# Shaping a minibinder against a Listeria NUDIX hydrolase

A loop tryptophan sits in the binding site of this NUDIX hydrolase from Listeria, in the company of basic side chains, leucines and an aspartate-bearing helix. The binder facing it is a 75-residue miniprotein that presents a set of β-strands.

Target sequence: MKRSIHVQAFVYNEKKDEILIVRNRNLAWAFPGGHVEANQTMEEALASIVKEQTNIDIEIESILHCKERRATWEHVCTFVFRAKPVGEMIATSSDDNIFRVKWIPIPLADDLLPIDQLSLNELVRSEGVLYENYT

Starting binder: GMIKVFQVTIGKYLAIAFWDEDYGDFELEVKEDEDPGDESAEIIIPFKDVSEVTEENIRKVLKENLEKIVKLNRQ

Predicted structure:
């Protein structure tokens, strides 16, 4: 059994009521995110992954959600962070695995994302819990 | 951006067609309607012309991909 930590970013642009989503080739649309490597904190991993997948710099605000999945070969803990974009808002990808990246209005994003996602309006309204990094 | 153009329920599947203004093509997102399962079958198929986004063509796409959709959903 391999244990891993994954992170995802709910990157919300308050001014336009839009979120940042990505699509890997032949996969569904999803929040930007990925695997945390052994030599990184979750904050370092998330900032790097979002930058590579979308070219957007972020400021992490809180943890919104923690998900756990235990499968035959893998045990994954996923942390979903609320983040706000900082700086330039032009979304492009330098990650070869990312097919498309977009800013999408919340109402339209509900139709694009998998049905088993939490309500995006609930995520917008959620304060979450404080994330602290002691390194 | 994206524009929702058309949606239809065919059997237990909800199919939603979007125009992708940035890339100049259509995406068809296919989800199981009201399925309590933990997976949805999402098929993105490029239509090049809005005239191709019809219920008849969507039904054809679903029939052609039904085995993939069934295999992705647990039974």
């Amino acid at each position: 059994m391999k244990r891993s930590i994954h992170v995802q970013a709910f990157v919300y642009n308050e001014k336009k009521d839009e979120i940042l989503i990505v699509r890997n080739r032949n996969l569904a649309w999803a929040f930007p995110g990925g695997h945390v490597e052994a030599n990184q904190t979750m904050e370092e991993a998330l900032a790097s992954i979002v930058k590579e997948q979308t070219n957007i710099d972020i400021e992490i605000e809180s943890i919104l959600h923690c998900k756990e999945r235990r499968a035959t070969w893998e045990h994954v803990c996923t942390f979903v962070f609320r983040a706000k974009p900082v700086g330039e808002m032009i979304a492009t990808s330098s990650d070869d695995n990312i097919f498309r990246v977009k800013w999408i209005p919340i109402p339209l994003a509900d139709d694009l994302l998998p049905i088993d996602q939490l309500s995006l309006n609930e995520l917008v309204r959620s304060e979450g819990v404080l994330y602290e990094n002691y390194t | 951006g994206m524009i929702k153009v058309f949606q239809v329920t065919i059997g237990k599947y909800l199919a939603i067609a979007f125009w992708d203004e940035d890339y100049g093509d259509f995406e068809l997102e296919v989800k199981e309607d009201e399925d309590p399962g933990d997976e949805s079958a999402e098929i993105i198929i490029p239509f090049k012309d809005v005239s191709e986004v019809t219920e008849e063509n969507i039904r054809k796409v679903l029939k052609e991909n039904l085995e993939k959709i069934v295999k992705l959903n647990r039974q």

All structures and shifts in binding described here come from computation, not from experiment. Each variant is compared with the reference, the best design up to that point, and every change is made in the binder.

## Strands 3 and 4 and the loops beside them

Problem: What does Y23T/E27M, in a loop and the strand that follows it, do to the starting design?

Solution: Predicted affinity falls sharply, and the start remains the reference. Binder Tyr23 rests against target Arg100, while binder Glu27 forms salt bridges with target Arg23 and Arg100 and a hydrogen bond with Trp29. The variant cannot be placed reliably, so its contacts are unknown. Losing a carboxylate between two arginines is a plausible cause, although the tyrosine may matter too.

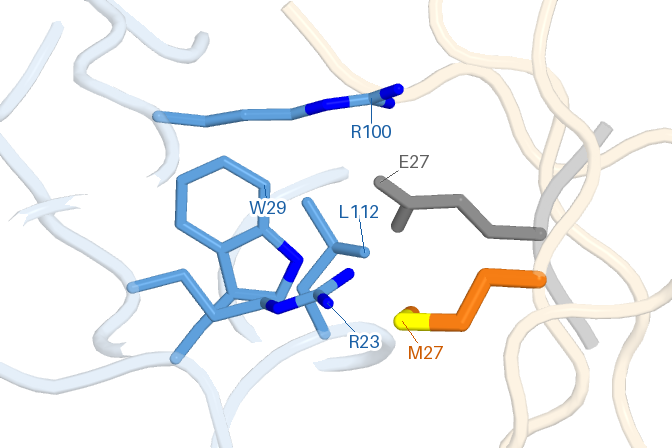
E27M laid onto the earlier pose, with the old side chain gray, the new one orange, and target Arg23, Trp29, Arg100 and Leu112 blue. In every panel, a dashed line is a polar contact in that particular model; the text counts only contacts that most of the models share.

Problem: How does E39K/E42A fare, which removes two acids in and just before strand 4?

Solution: The pair is predicted to strengthen binding and becomes the reference. Binder Glu42 lies against target Ala28, whereas Ala42 packs against target Arg23 and hydrogen-bonds to it through the backbone. Binder Lys39 grazes target Leu27 and Pro114, where the glutamate has no lasting partner. A smaller residue at 42 may let the strand settle closer, but either change could be responsible.

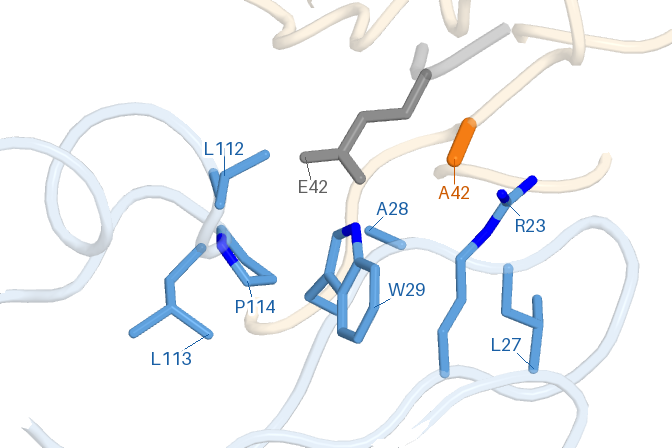
E42A among target Arg23, Leu27, Ala28 and Trp29.

Problem: What follows from D38L/I43Q, in the same loop and strand?

Solution: Predicted affinity hardly moves, so the reference stands. Binder Asp38 skims target Lys67, Pro114 and Ile115, and the leucine settles against Ile115. Binder position 43 only brushes target Arg23 with either side chain. The added nonpolar contact brings no evident net benefit.

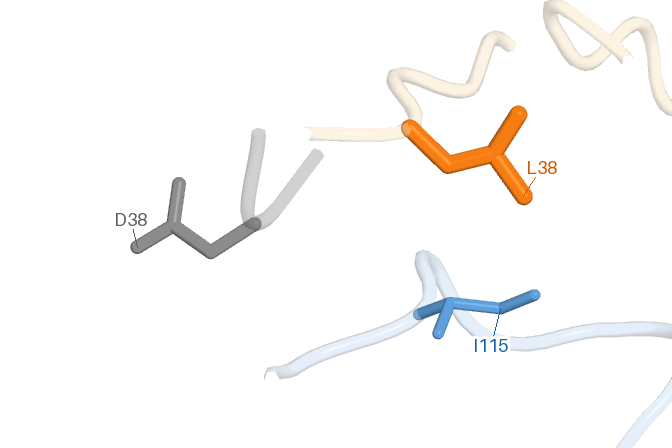
D38L beside target Ile115, with the old binder laid onto the new pose.

Problem: What happens when E29K/A42K puts a lysine on each of strands 3 and 4?

Solution: The variant is predicted to weaken binding and is set aside. Binder position 29 trades packing against target Leu112 for hydrogen bonds to the backbone of Asp111, Leu112 and Leu113. Binder Lys42 lies against target Trp29, giving up alanine's contacts with Arg23. Binder Lys31 also loses its bonds to the backbone of target Asp110 and Asp111, so the new bonds may merely displace existing ones.

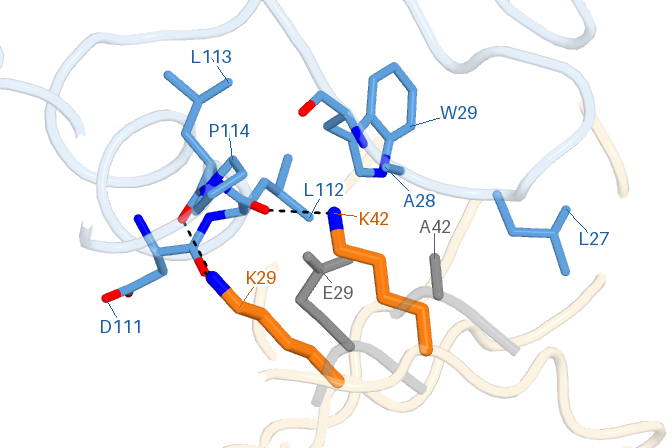
E29K/A42K with target Trp29, Asp111, Leu112 and Leu113.

Problem: How does a valine on strand 3, E29V, compare?

Solution: Predicted affinity rises, and this variant is the new reference. Both glutamate and valine pack against target Leu112. Valine probably suits that nonpolar neighbor better than a charged group does, and its branched shape favors a strand. The gain comes even though binder Ala42 loses its backbone bond to target Arg23.

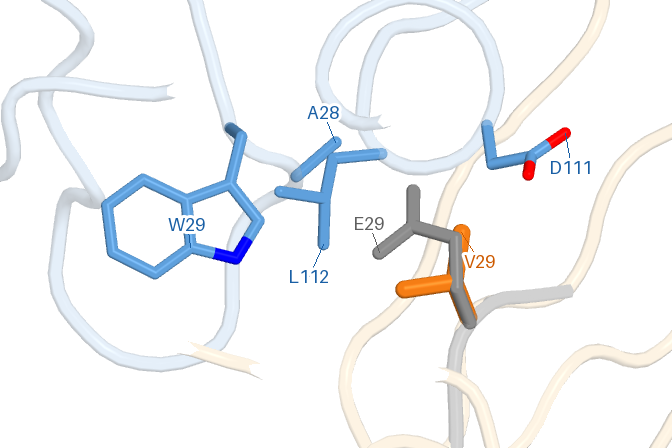
E29V near target Ala28, Trp29, Asp111 and Leu112.

## The sheet and the target's helix

Problem: What is the effect of M2Y/A42S, on strands 1 and 4?

Solution: Together they are predicted to be deleterious, and neither is kept. Binder Tyr2 meets the same target residues as methionine: Lys102, Ile104 and Leu112. Binder Ser42 makes a backbone bond to target Arg23, but binder Glu27 loses its salt bridge with target Arg100. A rigid ring may fit less well than flexible methionine, though this pair alone cannot show that.

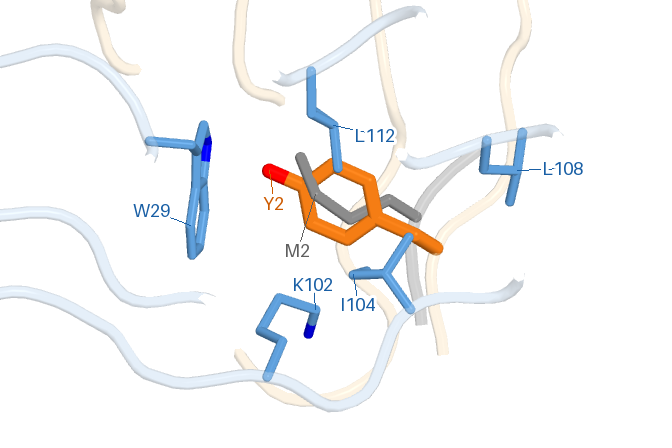
M2Y among target Lys102, Ile104, Leu108 and Leu112.

Problem: K31D/G37T reverses a charge on strand 3 and replaces a loop glycine. What results?

Solution: Predicted binding weakens, leaving the reference in place. Binder Lys31 donates hydrogen bonds to the backbone of target Asp110, Asp111 and Leu113 and lies against Asp111 and Ile115. Aspartate cannot donate those bonds and only skims Ile115. Binder Thr37 loses glycine's faint contacts with target Ile115 and Asp116. The lysine looks like the larger loss, but it is not tested separately.

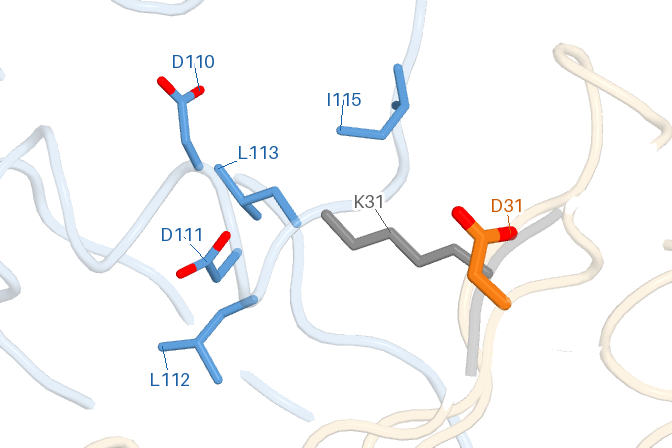
K31D facing target Asp110, Asp111, Leu113 and Ile115.

## The binder's helix and strand 4

Problem: Does shortening a side chain on the binder's helix, L72V, alter binding?

Solution: The change is predicted to be neutral and is not adopted. Binder Leu72 packs against target Leu27, while valine only just reaches Asn26 and Leu27. A looser nonpolar contact appears tolerable here.

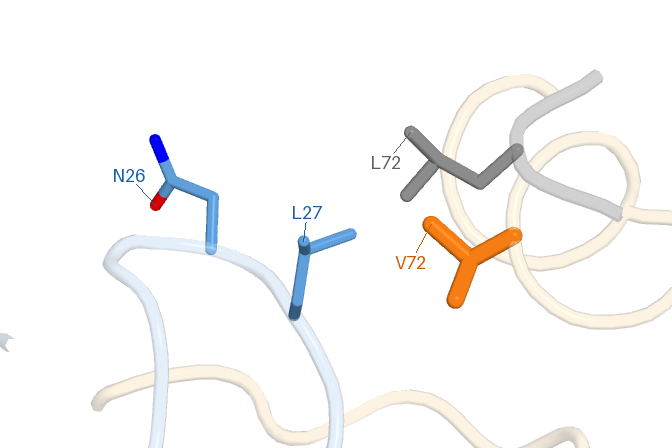
L72V beside target Asn26 and Leu27.

Problem: What about I43L, an exchange of isomers on strand 4?

Solution: Predicted affinity stays level, and the reference keeps Ile43. Neither side chain has a persistent contact with the target, which probably explains why moving the branch matters so little.

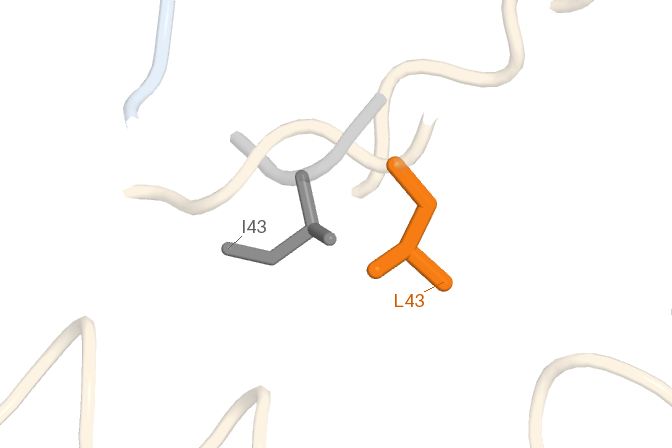
I43L with the old binder laid onto the new pose and no target residue near enough to draw.

Problem: What does A42S do by itself?

Solution: Predicted binding is essentially unchanged, so alanine stays. Both residues lightly touch target Leu27 and Ala28, and serine also brushes Trp29. Since serine is tolerated in the same reference, the loss with M2Y/A42S points to the tyrosine, alone or in combination.

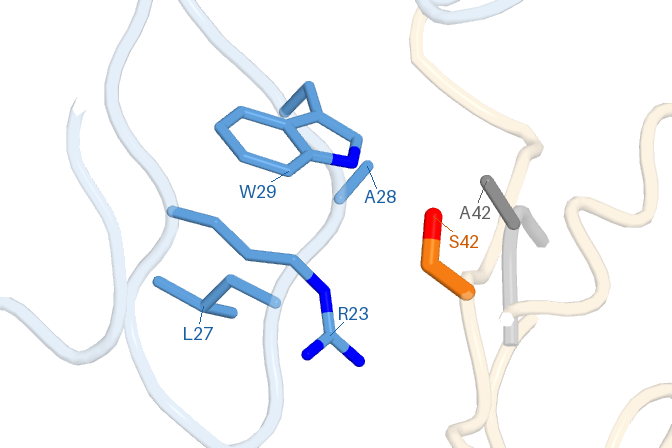
A42S near target Arg23, Leu27, Ala28 and Trp29, with the old binder laid onto the new pose.

## From strand 3 through the loop to strand 4

Problem: How does K31E/G37S behave, with a longer acid at 31 and a serine at 37?

Solution: It is predicted to weaken binding and is dropped. Binder Glu31 has no stable target contact, so lysine's bonds to the backbone of target Asp110, Asp111 and Leu113 disappear. Binder Ser37 keeps only a glancing contact with target Asp116. Backbone carbonyls beside two aspartates should prefer a positive donor, although the glycine is again replaced at the same time.

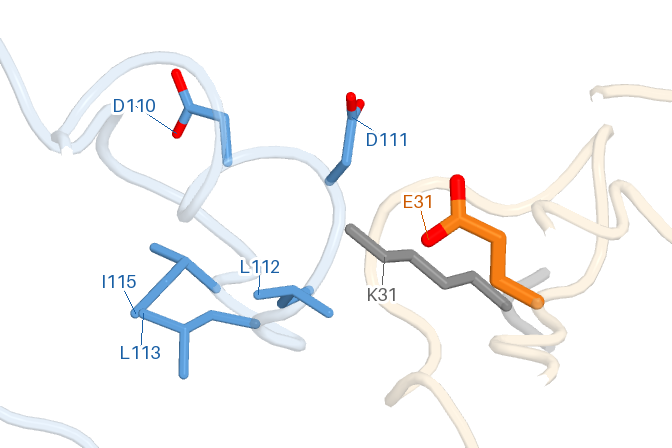
K31E opposite target Asp110, Asp111, Leu113 and Ile115.

Problem: What comes of replacing two loop aspartates in D33L/D35R?

Solution: The pair is predicted to be beneficial and is carried forward as the reference. Direct contacts explain little: binder Leu33 gains a faint touch on target Ile115, and Arg35 loses the one its aspartate makes. Elsewhere, backbone hydrogen bonds form from binder Gly37, Ser40 and Ala42 to target Ile115, Ala28 and Arg23, respectively. The loop may be settling into a better shape, or benefiting from less negative charge near the target's aspartates.

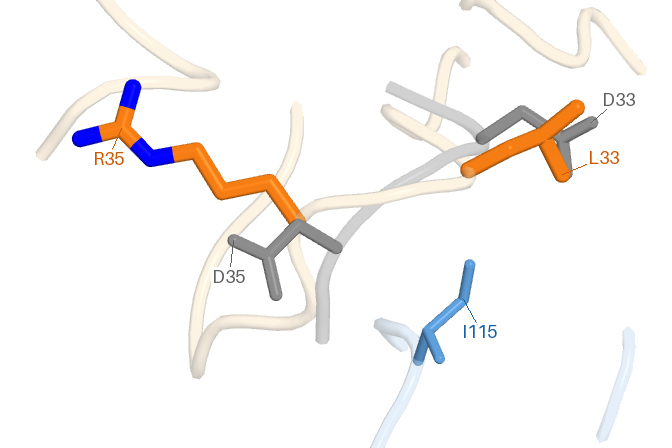
D33L/D35R near target Ile115, with the old binder laid onto the new pose.

Problem: Where does G37M/S40V, which adds nonpolar bulk to this loop, leave the design?

Solution: Predicted affinity falls, and the reference is retained. Binder Gly37 and Ser40 bond backbone to backbone with target Ile115 and Ala28. In their place, Met37 leans on target Asp116, and Val40 on target Ala28 and Pro114. The binder's helix also loses contacts with target Asn26 and Leu27. The new packing seems a poor substitute for backbone pairing.

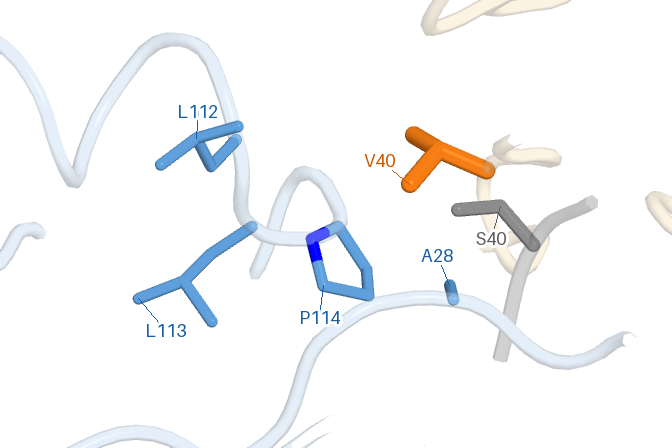
S40V beside target Ala28, Leu112, Leu113 and Pro114.

Problem: How does strand 4 respond to A42Q?

Solution: Glutamine is predicted to be deleterious and is not kept. Binder Ala42 makes backbone hydrogen bonds to target Arg23 and Asn26 and rests against Ala28. Gln42 retains the packing and reaches the backbone of target Leu112, but alanine's bonds are lost, as is the one from binder Ser40 to target Ala28. A need for a small side chain would fit this result, the neutral serine, and the paired changes involving glutamate and lysine.

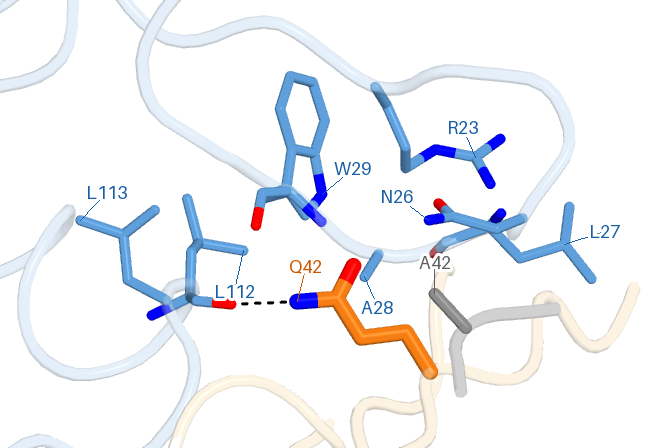
A42Q among target Arg23, Asn26, Ala28 and Leu112.

## The target's basic patch

Problem: D20Y/I44D removes an acid from strand 2 and adds one to strand 4. What is the balance?

Solution: Predicted affinity drops steeply, so the reference holds. Binder Asp20 forms salt bridges with target Arg100 and Lys102, whereas tyrosine only packs against Trp29 and Lys102. Binder position 44 exchanges packing on target Phe99 for a salt bridge with Arg23. Binder Met2 and Phe18 also lose contact with target Lys102 and Leu108, respectively. The new charge pair apparently cannot offset these losses.

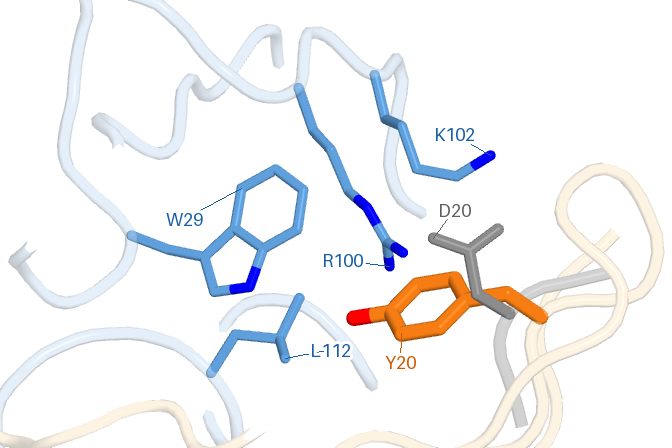
D20Y with target Trp29, Arg100, Lys102 and Leu112.

Problem: What if the same tyrosine accompanies a loop change, as D20Y/P36F?

Solution: This variant is predicted to weaken binding greatly and is discarded. Binder Tyr20 lies against target Lys102 without aspartate's salt bridges, and binder Glu27 loses its bridge to target Arg100. Binder Phe36 keeps proline's contact with target Ile115 and adds Asp116. Two large losses sharing D20Y suggest that the acid matters, though neither isolates it.

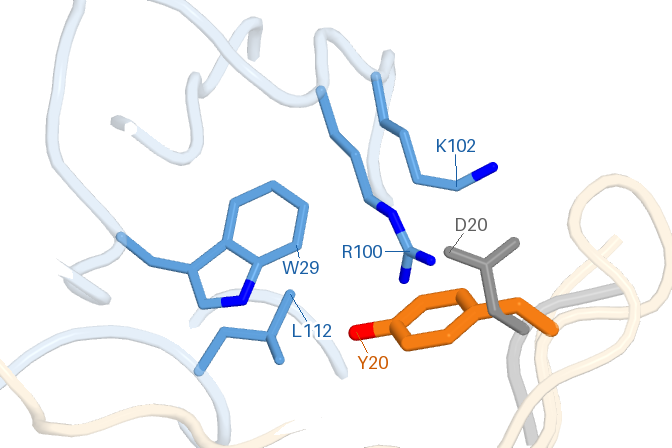
D20Y beside target Trp29, Arg100 and Lys102.

## The target's loops and acidic helix

Problem: How does K31L/A41S fare, with an uncharged residue at 31?

Solution: A large fall in affinity is predicted, and neither change is kept. Binder Leu31 cannot reproduce lysine's bonds to the backbone of target Asp110, Asp111 and Leu113, and it scarcely reaches Ile115. Binder Ala41 brushes target Asn26, Leu27 and Ala28, and serine only Ala28. Every variant lacking Lys31 fares worse, which implicates its amino group, although each carries a second change.

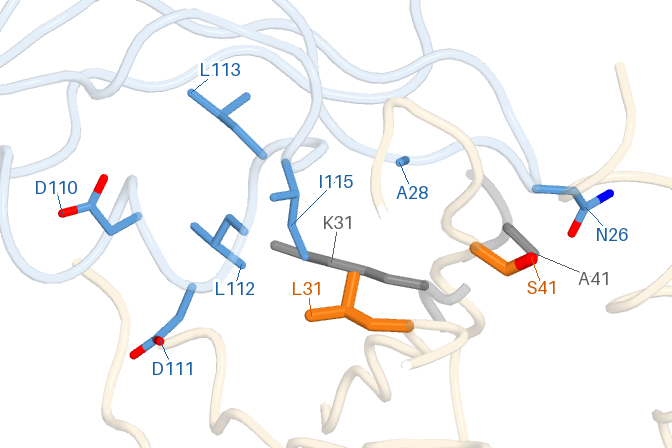
K31L/A41S with target Asn26, Ala28, Asp110, Asp111, Leu113 and Ile115.

Problem: What does a charge on the binder's helix, L72R, bring?

Solution: Predicted binding weakens, and leucine stays. Binder Leu72 packs against target Asn26 and Leu27, which arginine only grazes, and binder Lys68 loses its hydrogen bond to target Asn26. Given the neutral valine in an earlier reference, nonpolar character may count for more here than exact size.

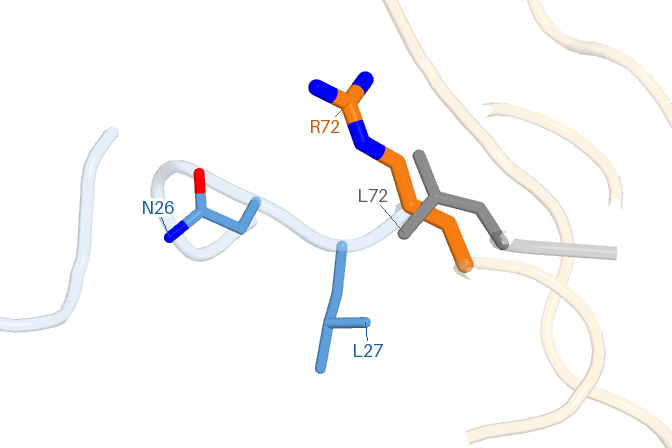
L72R next to target Asn26 and Leu27.

Problem: What is the outcome of K4E/F18Y, on strands 1 and 2?

Solution: The pair is predicted to be deleterious, and the reference is unchanged. Binder Lys4 forms a salt bridge with target Asp111, whereas glutamate puts a like charge beside it. Binder Phe18 packs against target Leu108, Asp111 and Leu112, and tyrosine keeps only Leu112. Repulsion and reduced packing could both contribute.

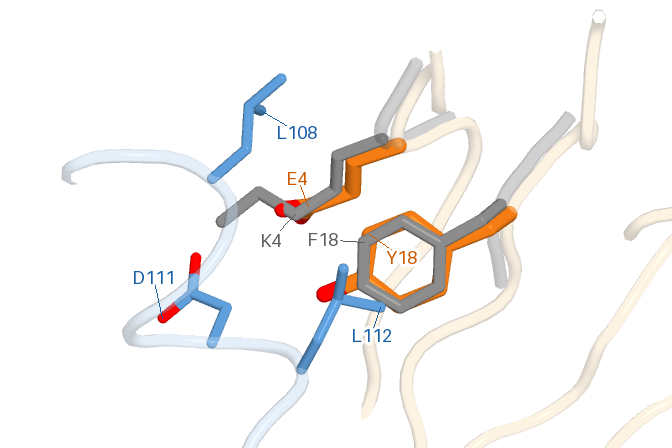
K4E/F18Y facing target Leu108, Asp111 and Leu112.

## The whole interface

The best design is the D33L/D35R variant, which carries E29V/D33L/D35R/E39K/E42A relative to the start. Its predicted binding is far stronger than the starting design's, and its interface is modelled with confidence.

Final binder: GMIKVFQVTIGKYLAIAFWDEDYGDFELVVKELERPGDKSAAIIIPFKDVSEVTEENIRKVLKENLEKIVKLNRQ

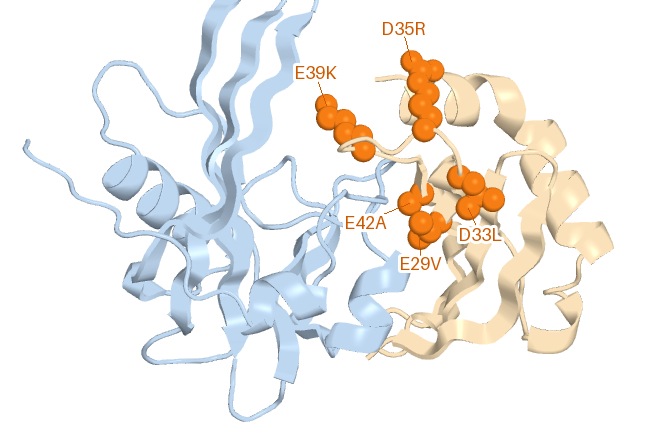
The final complex, with the target pale blue, the binder pale orange and side chains that differ from the start as orange spheres.

The predictions favor a binder that matches each charged region of this target. Acids at binder positions 20 and 27, supported by Asp22 and Asp25, meet target Arg23, Arg100 and Lys102. At the acidic helix, binder Lys4 pairs with target Asp111, and binder Lys31 donates hydrogen bonds to the nearby target backbone. The evidence for these charges comes from modelled contacts and paired changes.

They also favor nonpolar side chains: binder Met2, Phe18 and Val29 around target Leu112, and leucine or valine at binder position 72 by target Leu27. Small residues, namely binder Gly37, Ser40 and alanine or serine at 42, appear to let the two backbones pair, and the loop does better with its aspartates at 33 and 35 replaced together. Binder position 43 tolerates the alternatives tried.

The predictions count against removing the matched charges, putting long side chains at binder position 42 or arginine at 72, and adding bulk that gains packing at the cost of backbone hydrogen bonds.